# Mutational analysis of a minibinder against a putative addiction module antidote protein

The target is a putative addiction module antidote protein from Pasteurellaceae.

Target sequence: MKFIEYDAAKYLTDEETIAFYLTDALENGSEAEFLLALKNVAKARGMTQLAKDSGVPRESLYKTLSGESKPRFETITKIVNALGVNLAFTPRSTSI

Starting binder sequence: RSMLESFQMDKRDFQVILRHYLQEAERIKAAPDAGSPAGRAALARTEDLIRGLQTDIRLVEGEIRKLQ

Nothing here is measured experimentally; all structures and binding effects are computational predictions.

## Around target Y6, Y11 and Y21

The first mutant carries F7->D/F14->R in binder helix 1. In the starting design, F7 rests against target Y6, and F14 against target Y6, D7, A8 and Y11. The pair is predicted to weaken binding, so the starting design remains the template, the best design so far and the basis of each new mutant. Binder D7 has no stable contact, R14 keeps only target Y6, and binder L59 and V60 lose that ring. Charged side chains probably replace the aromatic packing poorly.

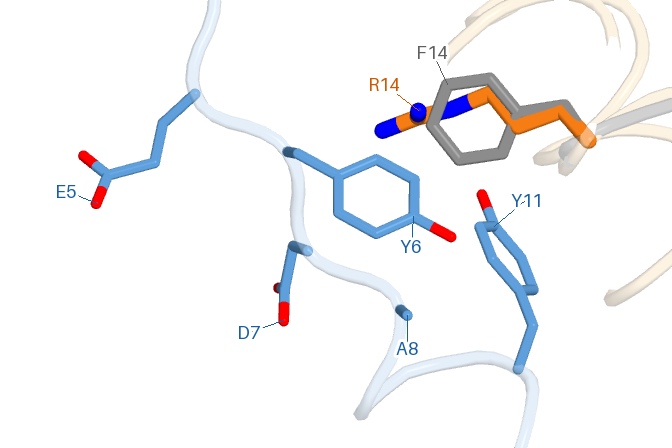
F14->R near target Y6, A8 and Y11, with the old side chain in gray, the new one in orange and target residues in blue. Throughout, dashed lines are the polar contacts of just the one model drawn; the description keeps to bonds found in a majority of the models.

F7->V/L53->F alters the same contact with target Y6, along with a helix 2 leucine lying against target Y11. What follows for predicted binding is severe impairment. The mutant cannot be placed reliably on the target, so its contacts offer no explanation.

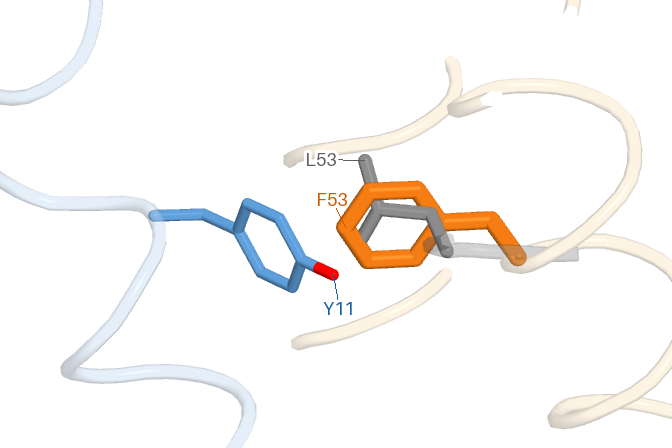
L53->F beside target Y11.

D13->E lengthens a helix 1 aspartate that lies against target Y21 and hydrogen-bonds to it and to target N40. Relative to the template, the mutant is predicted to bind worse. Glutamate retains the packing and the bond to N40, but loses the bond to Y21. Since the charge is conserved, the added methylene probably misplaces the carboxylate.

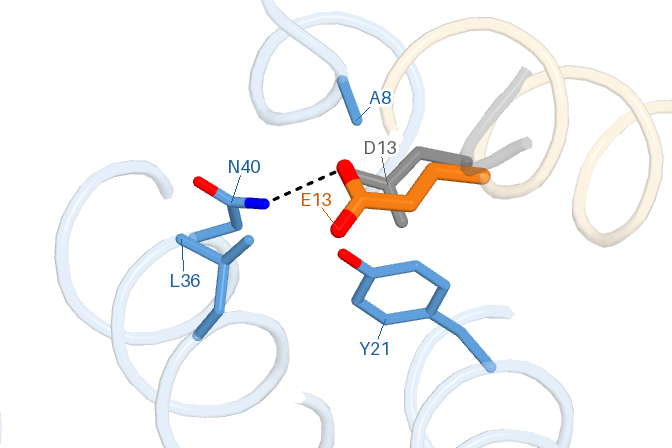
D13->E with target A8, Y21, L36 and N40.

## From the target's E16–D24 helix to its N-terminus

E24->Q/G39->A neutralizes a helix 1 glutamate close to target E16 and replaces a helix 2 glycine with no stable target contact. The binder bearing both outperforms the template in the prediction and takes its place. Q24 only grazes E16, A39 remains out of contact, and binder R27 gains a salt bridge to E16. Relief of charge repulsion is a plausible cause, although alanine may also stabilize the helix.

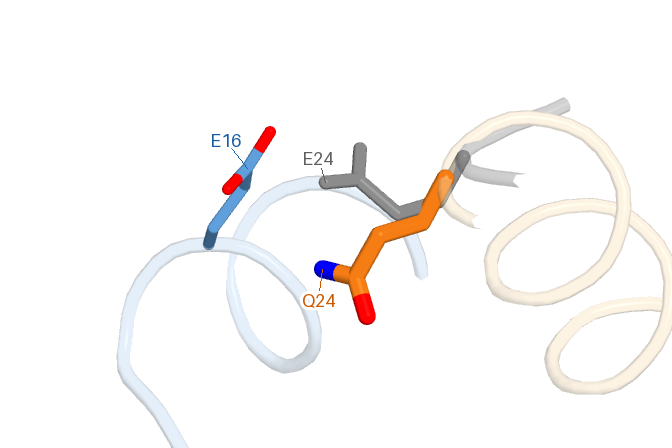
E24->Q beside target E16.

R1->Y/V16->L changes the binder's first residue, which brushes target L36, and a helix 1 valine seated against target F20, Y21 and D24. The expectation is that the pair weakens binding, and it is dropped. Y1 skims target A32 and E33, L16 loses target Y21, and binder R19 loses its salt bridge to D24. Leucine may fit the valine's site poorly, though its effect is not isolated.

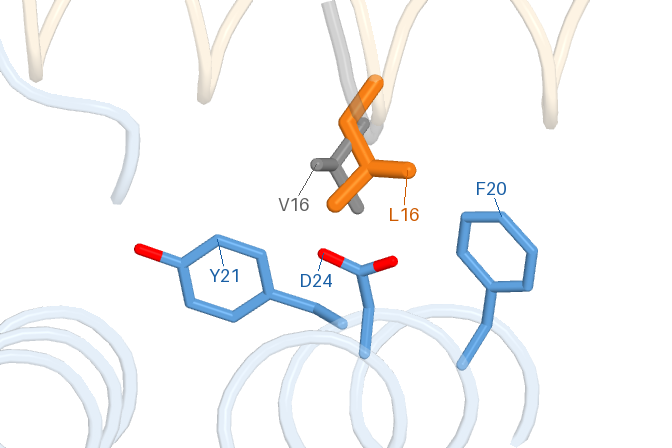
V16->L with target F20, Y21 and D24.

The binder is next changed by F7->L, removing a ring that leans on target Y6. No net effect on binding is predicted, and the template keeps F7. Leucine still reaches Y6, suggesting that a sizeable aliphatic side chain can supply this contact.

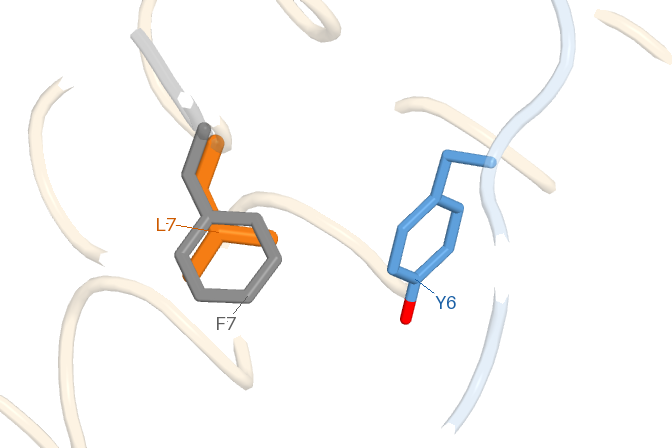
F7->L beside target Y6.

Q23->F/Q24->H replaces helix 1 glutamines that, in this template, lightly touch target F20 and E16, respectively. Relative to the template, the mutant is expected to bind worse. F23 finds no stable partner and H24 stays marginal to E16, while binder M3 gains contact with target F3. These small shifts do not clearly explain the loss.

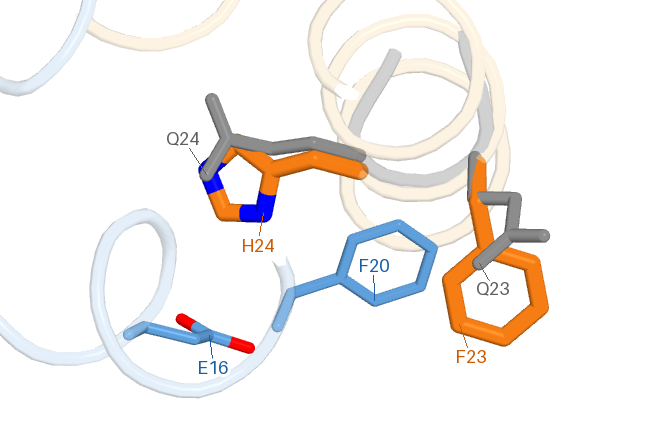
Q23->F/Q24->H with target E16 and F20.

E63->D shortens a helix 2 glutamate that lies against target Y6. The binder bearing it is predicted to outperform the template and becomes the new one. D63 contacts target F3 and Y6, and hydrogen-bonds to Y6 and the backbone of target I4. Binder M3 and F7 also gain contact with F3, and binder L59 with I4. The shorter side chain appears to position its carboxylate to hold the target's N-terminal segment against both helices.

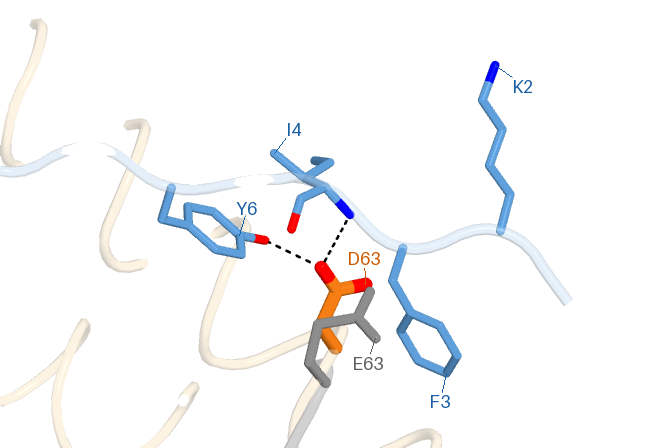
E63->D with target K2, F3, I4 and Y6.

## The surface surrounding target Y11

I17->Y/L49->R changes a helix 1 isoleucine nestled among target Y11, L12 and Y21, and a helix 2 leucine touching Y11. The pair is predicted to weaken binding greatly. Y17 keeps those neighbors and adds target A8, but R49 scarcely reaches Y11. Binder D13 and Y21 lose hydrogen bonds to target N40 and T13, respectively, and binder D56 loses its packing against Y11. The bulkier ring may wedge the surfaces apart, though the arginine could also contribute.

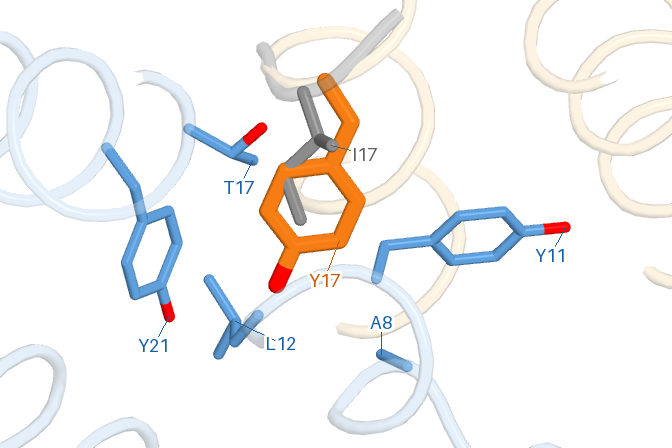
I17->Y with target A8, Y11, L12, T17 and Y21.

D10->A/L53->Q alters the binder where helix 1 meets target Y6 and helix 2 meets target Y11. The computed consequence is impaired binding. Both new residues keep those contacts, yet binder Y21 disengages from target T13 and T17. A polar glutamine may suit the Y11 ring less well than leucine, but the loss cannot be assigned to either mutation.

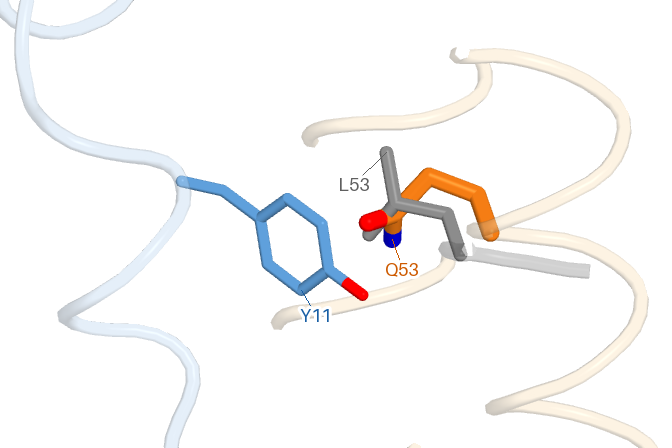
L53->Q beside target Y11.

F14->I acts alone on the phenylalanine that spans target Y6, A8 and Y11. Relative to the template, it is predicted to bind worse. I14 reaches only Y6, and neighboring contacts rearrange: binder D13 and D56 gain that ring, while F7 loses it and L59 loses its backbone hydrogen bond to it. Isoleucine is probably too short to bridge the target tyrosines.

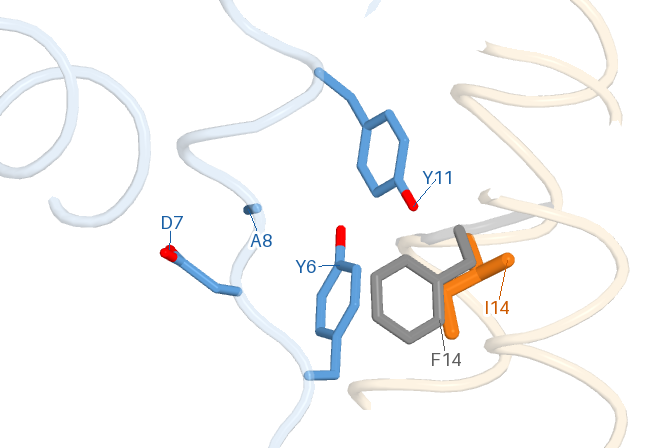
F14->I with target Y6, D7, A8 and Y11.

## Polar contacts at target T17 and N40

Y21->E replaces a tyrosine in binder helix 1 that rests on target T17 and hydrogen-bonds to target T13, T17 and the Y11 backbone. The binder bearing it performs like the template in the prediction and is not adopted. E21 keeps a bond to T17 but approaches the like charge of target D14. Binder R27 loses its salt bridge, and D56 its packing against Y11. The contacts do not explain this tolerance, but suggest that these interactions are dispensable.

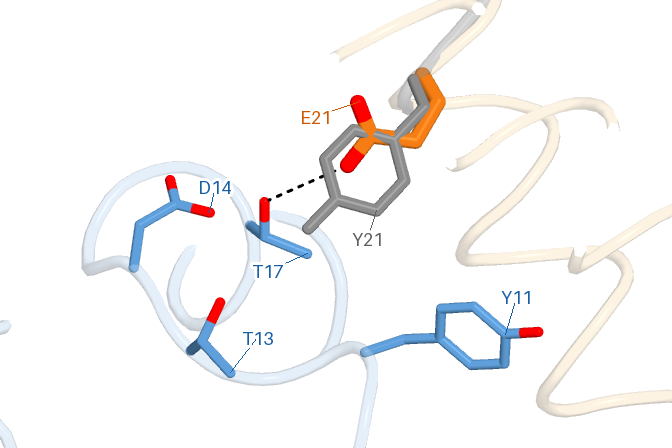
Y21->E with target Y11, T13, D14 and T17.

Q24->M exchanges the glutamine that grazes target E16 for a nonpolar residue. It is expected to leave binding unchanged, and Q24 stays. Methionine only brushes target E16 and T17, consistent with a peripheral position where added hydrophobicity gains little.

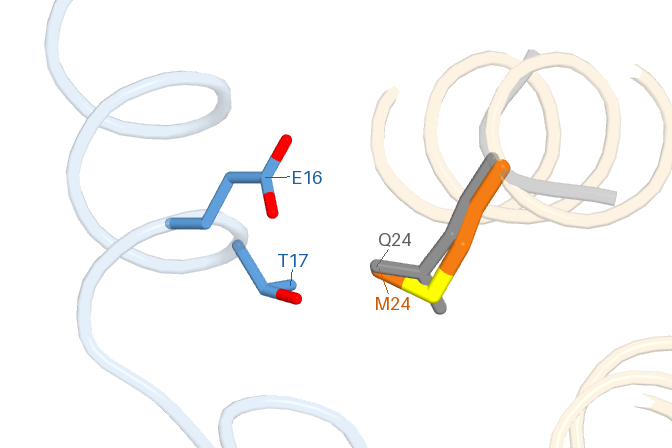
Q24->M with target E16 and T17.

F7->M/D13->N changes the ring now touching target F3 and Y6, and the aspartate bonded to target Y21 and N40. What follows for modelled binding is impairment. M7 retains only F3, while N13 holds Y21 but loses N40. Either loss could matter, although neither asparagine nor glutamate reproduces the bridge made by aspartate.

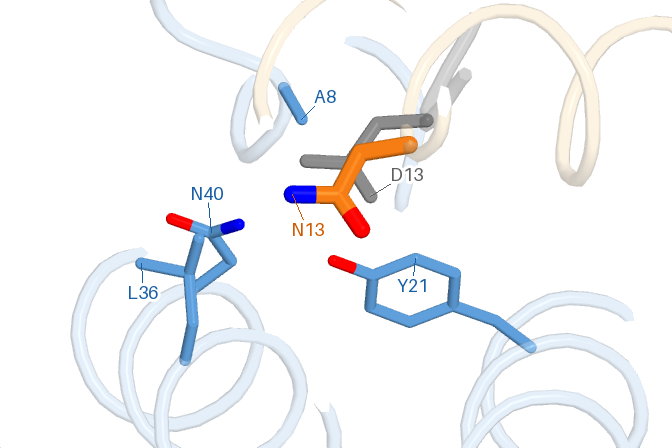
D13->N with target A8, Y21, L36 and N40.

## The rings of target Y6, F20 and Y11

F14->L/L59->V shrinks the phenylalanine spanning target Y6, A8 and Y11, and a helix 2 leucine touching target I4 and Y6. Relative to the template, the mutant is predicted to bind far worse. L14 reaches only Y11. V59 keeps its packing and backbone hydrogen bond with Y6 but loses I4, as does binder D63. A broken bridge between the tyrosines and a looser N-terminal segment probably compound each other.

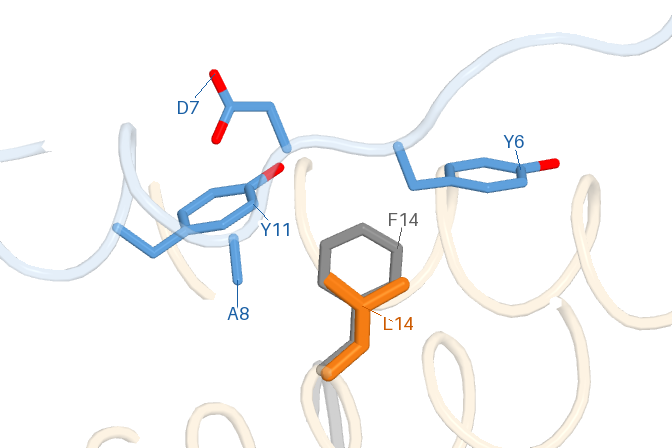
F14->L with target Y6, D7, A8 and Y11.

R19->Y replaces a helix 1 arginine that lies along target F20 and forms a salt bridge with target D24. The binder bearing it is computed to perform like the template, which is retained. Tyrosine preserves the F20 contact, and binder M9 gains one with target E33. The salt bridge may contribute little, or the new packing may offset its loss.

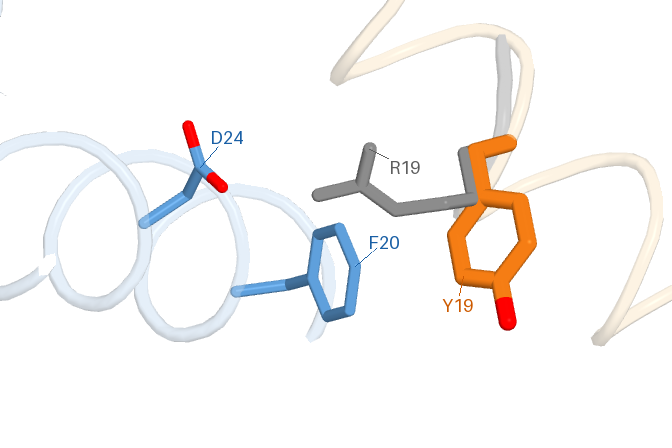
R19->Y with target F20 and D24.

L49->F enlarges a helix 2 leucine flanking target Y11. The prediction is that binding stays about the same, so L49 is kept. Phenylalanine also meets Y11, although binder Y21 loses its bond to target T13. This site apparently has room for a larger hydrophobic group without rewarding it.

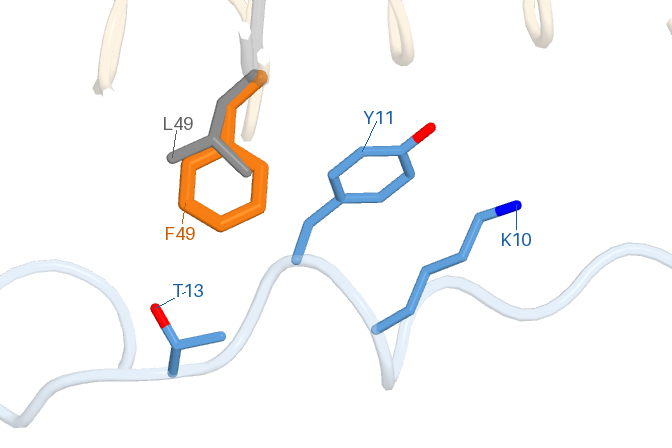
L49->F with target K10, Y11 and T13.

D56->L removes a helix 2 aspartate that forms a salt bridge with target K10 and both touches and hydrogen-bonds to target Y11. The predicted result is impaired binding. Leucine keeps only nonpolar contact with Y11. Binder F14 and the G52 backbone also lose Y11, and binder R12 loses its salt bridge to target E33. The carboxylate probably helps orient Y11 for its other partners.

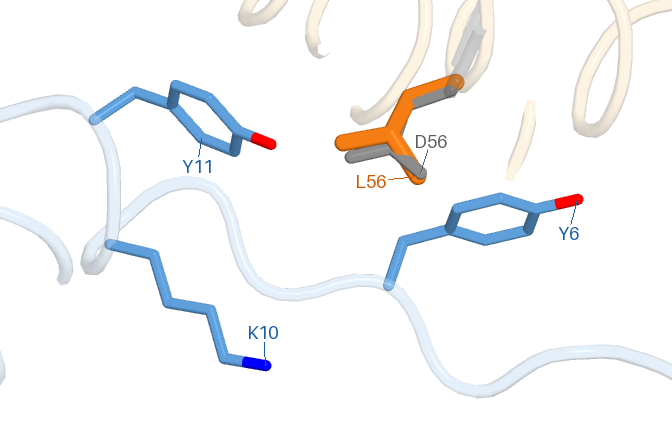
D56->L with target Y6, K10 and Y11.

## The interface as a whole

The best design carries E24->Q/G39->A/E63->D. Its interface is modelled with confidence, and it is predicted to bind far better than the starting design.

Final binder sequence: RSMLESFQMDKRDFQVILRHYLQQAERIKAAPDAGSPAARAALARTEDLIRGLQTDIRLVEGDIRKLQ

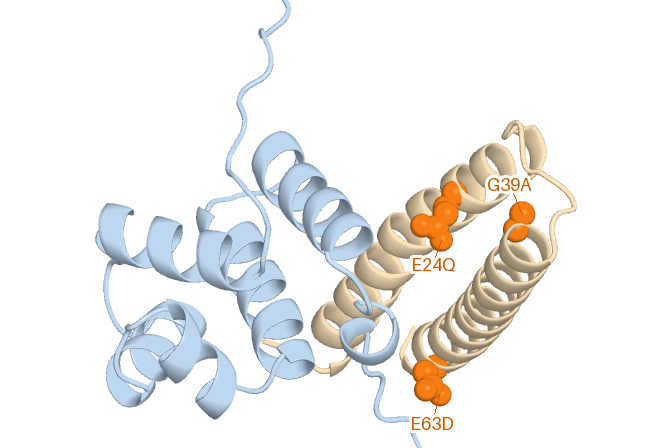
The final complex, with the target in pale blue, the binder in pale orange and side chains that differ from the start as orange spheres.

The predictions favor a hydrophobic core around target Y6, Y11 and Y21. Phenylalanine at binder position 14 spans Y6 and Y11, which isoleucine, leucine and arginine do not. Paired mutations suggest, less directly, keeping binder V16, I17, L53 and L59. Positions 7 and 49 accept leucine or phenylalanine, although leucine at 7 is examined only before that position engages target F3.

Around this core, the predictions favor short, well-placed carboxylates: binder D13 between target Y21 and N40, D56 at target K10 and Y11, and D63 at target Y6 and the I4 backbone. Neutral glutamine or methionine suits position 24, opposite target E16, while position 19 tolerates tyrosine and position 21 glutamate. They disfavor glutamate at 13 or 63 and leucine in place of the carboxylate at 56. More tentatively, they also argue against an acid at 24, charges at the hydrophobic positions and extra bulk at 16, 17 or 53.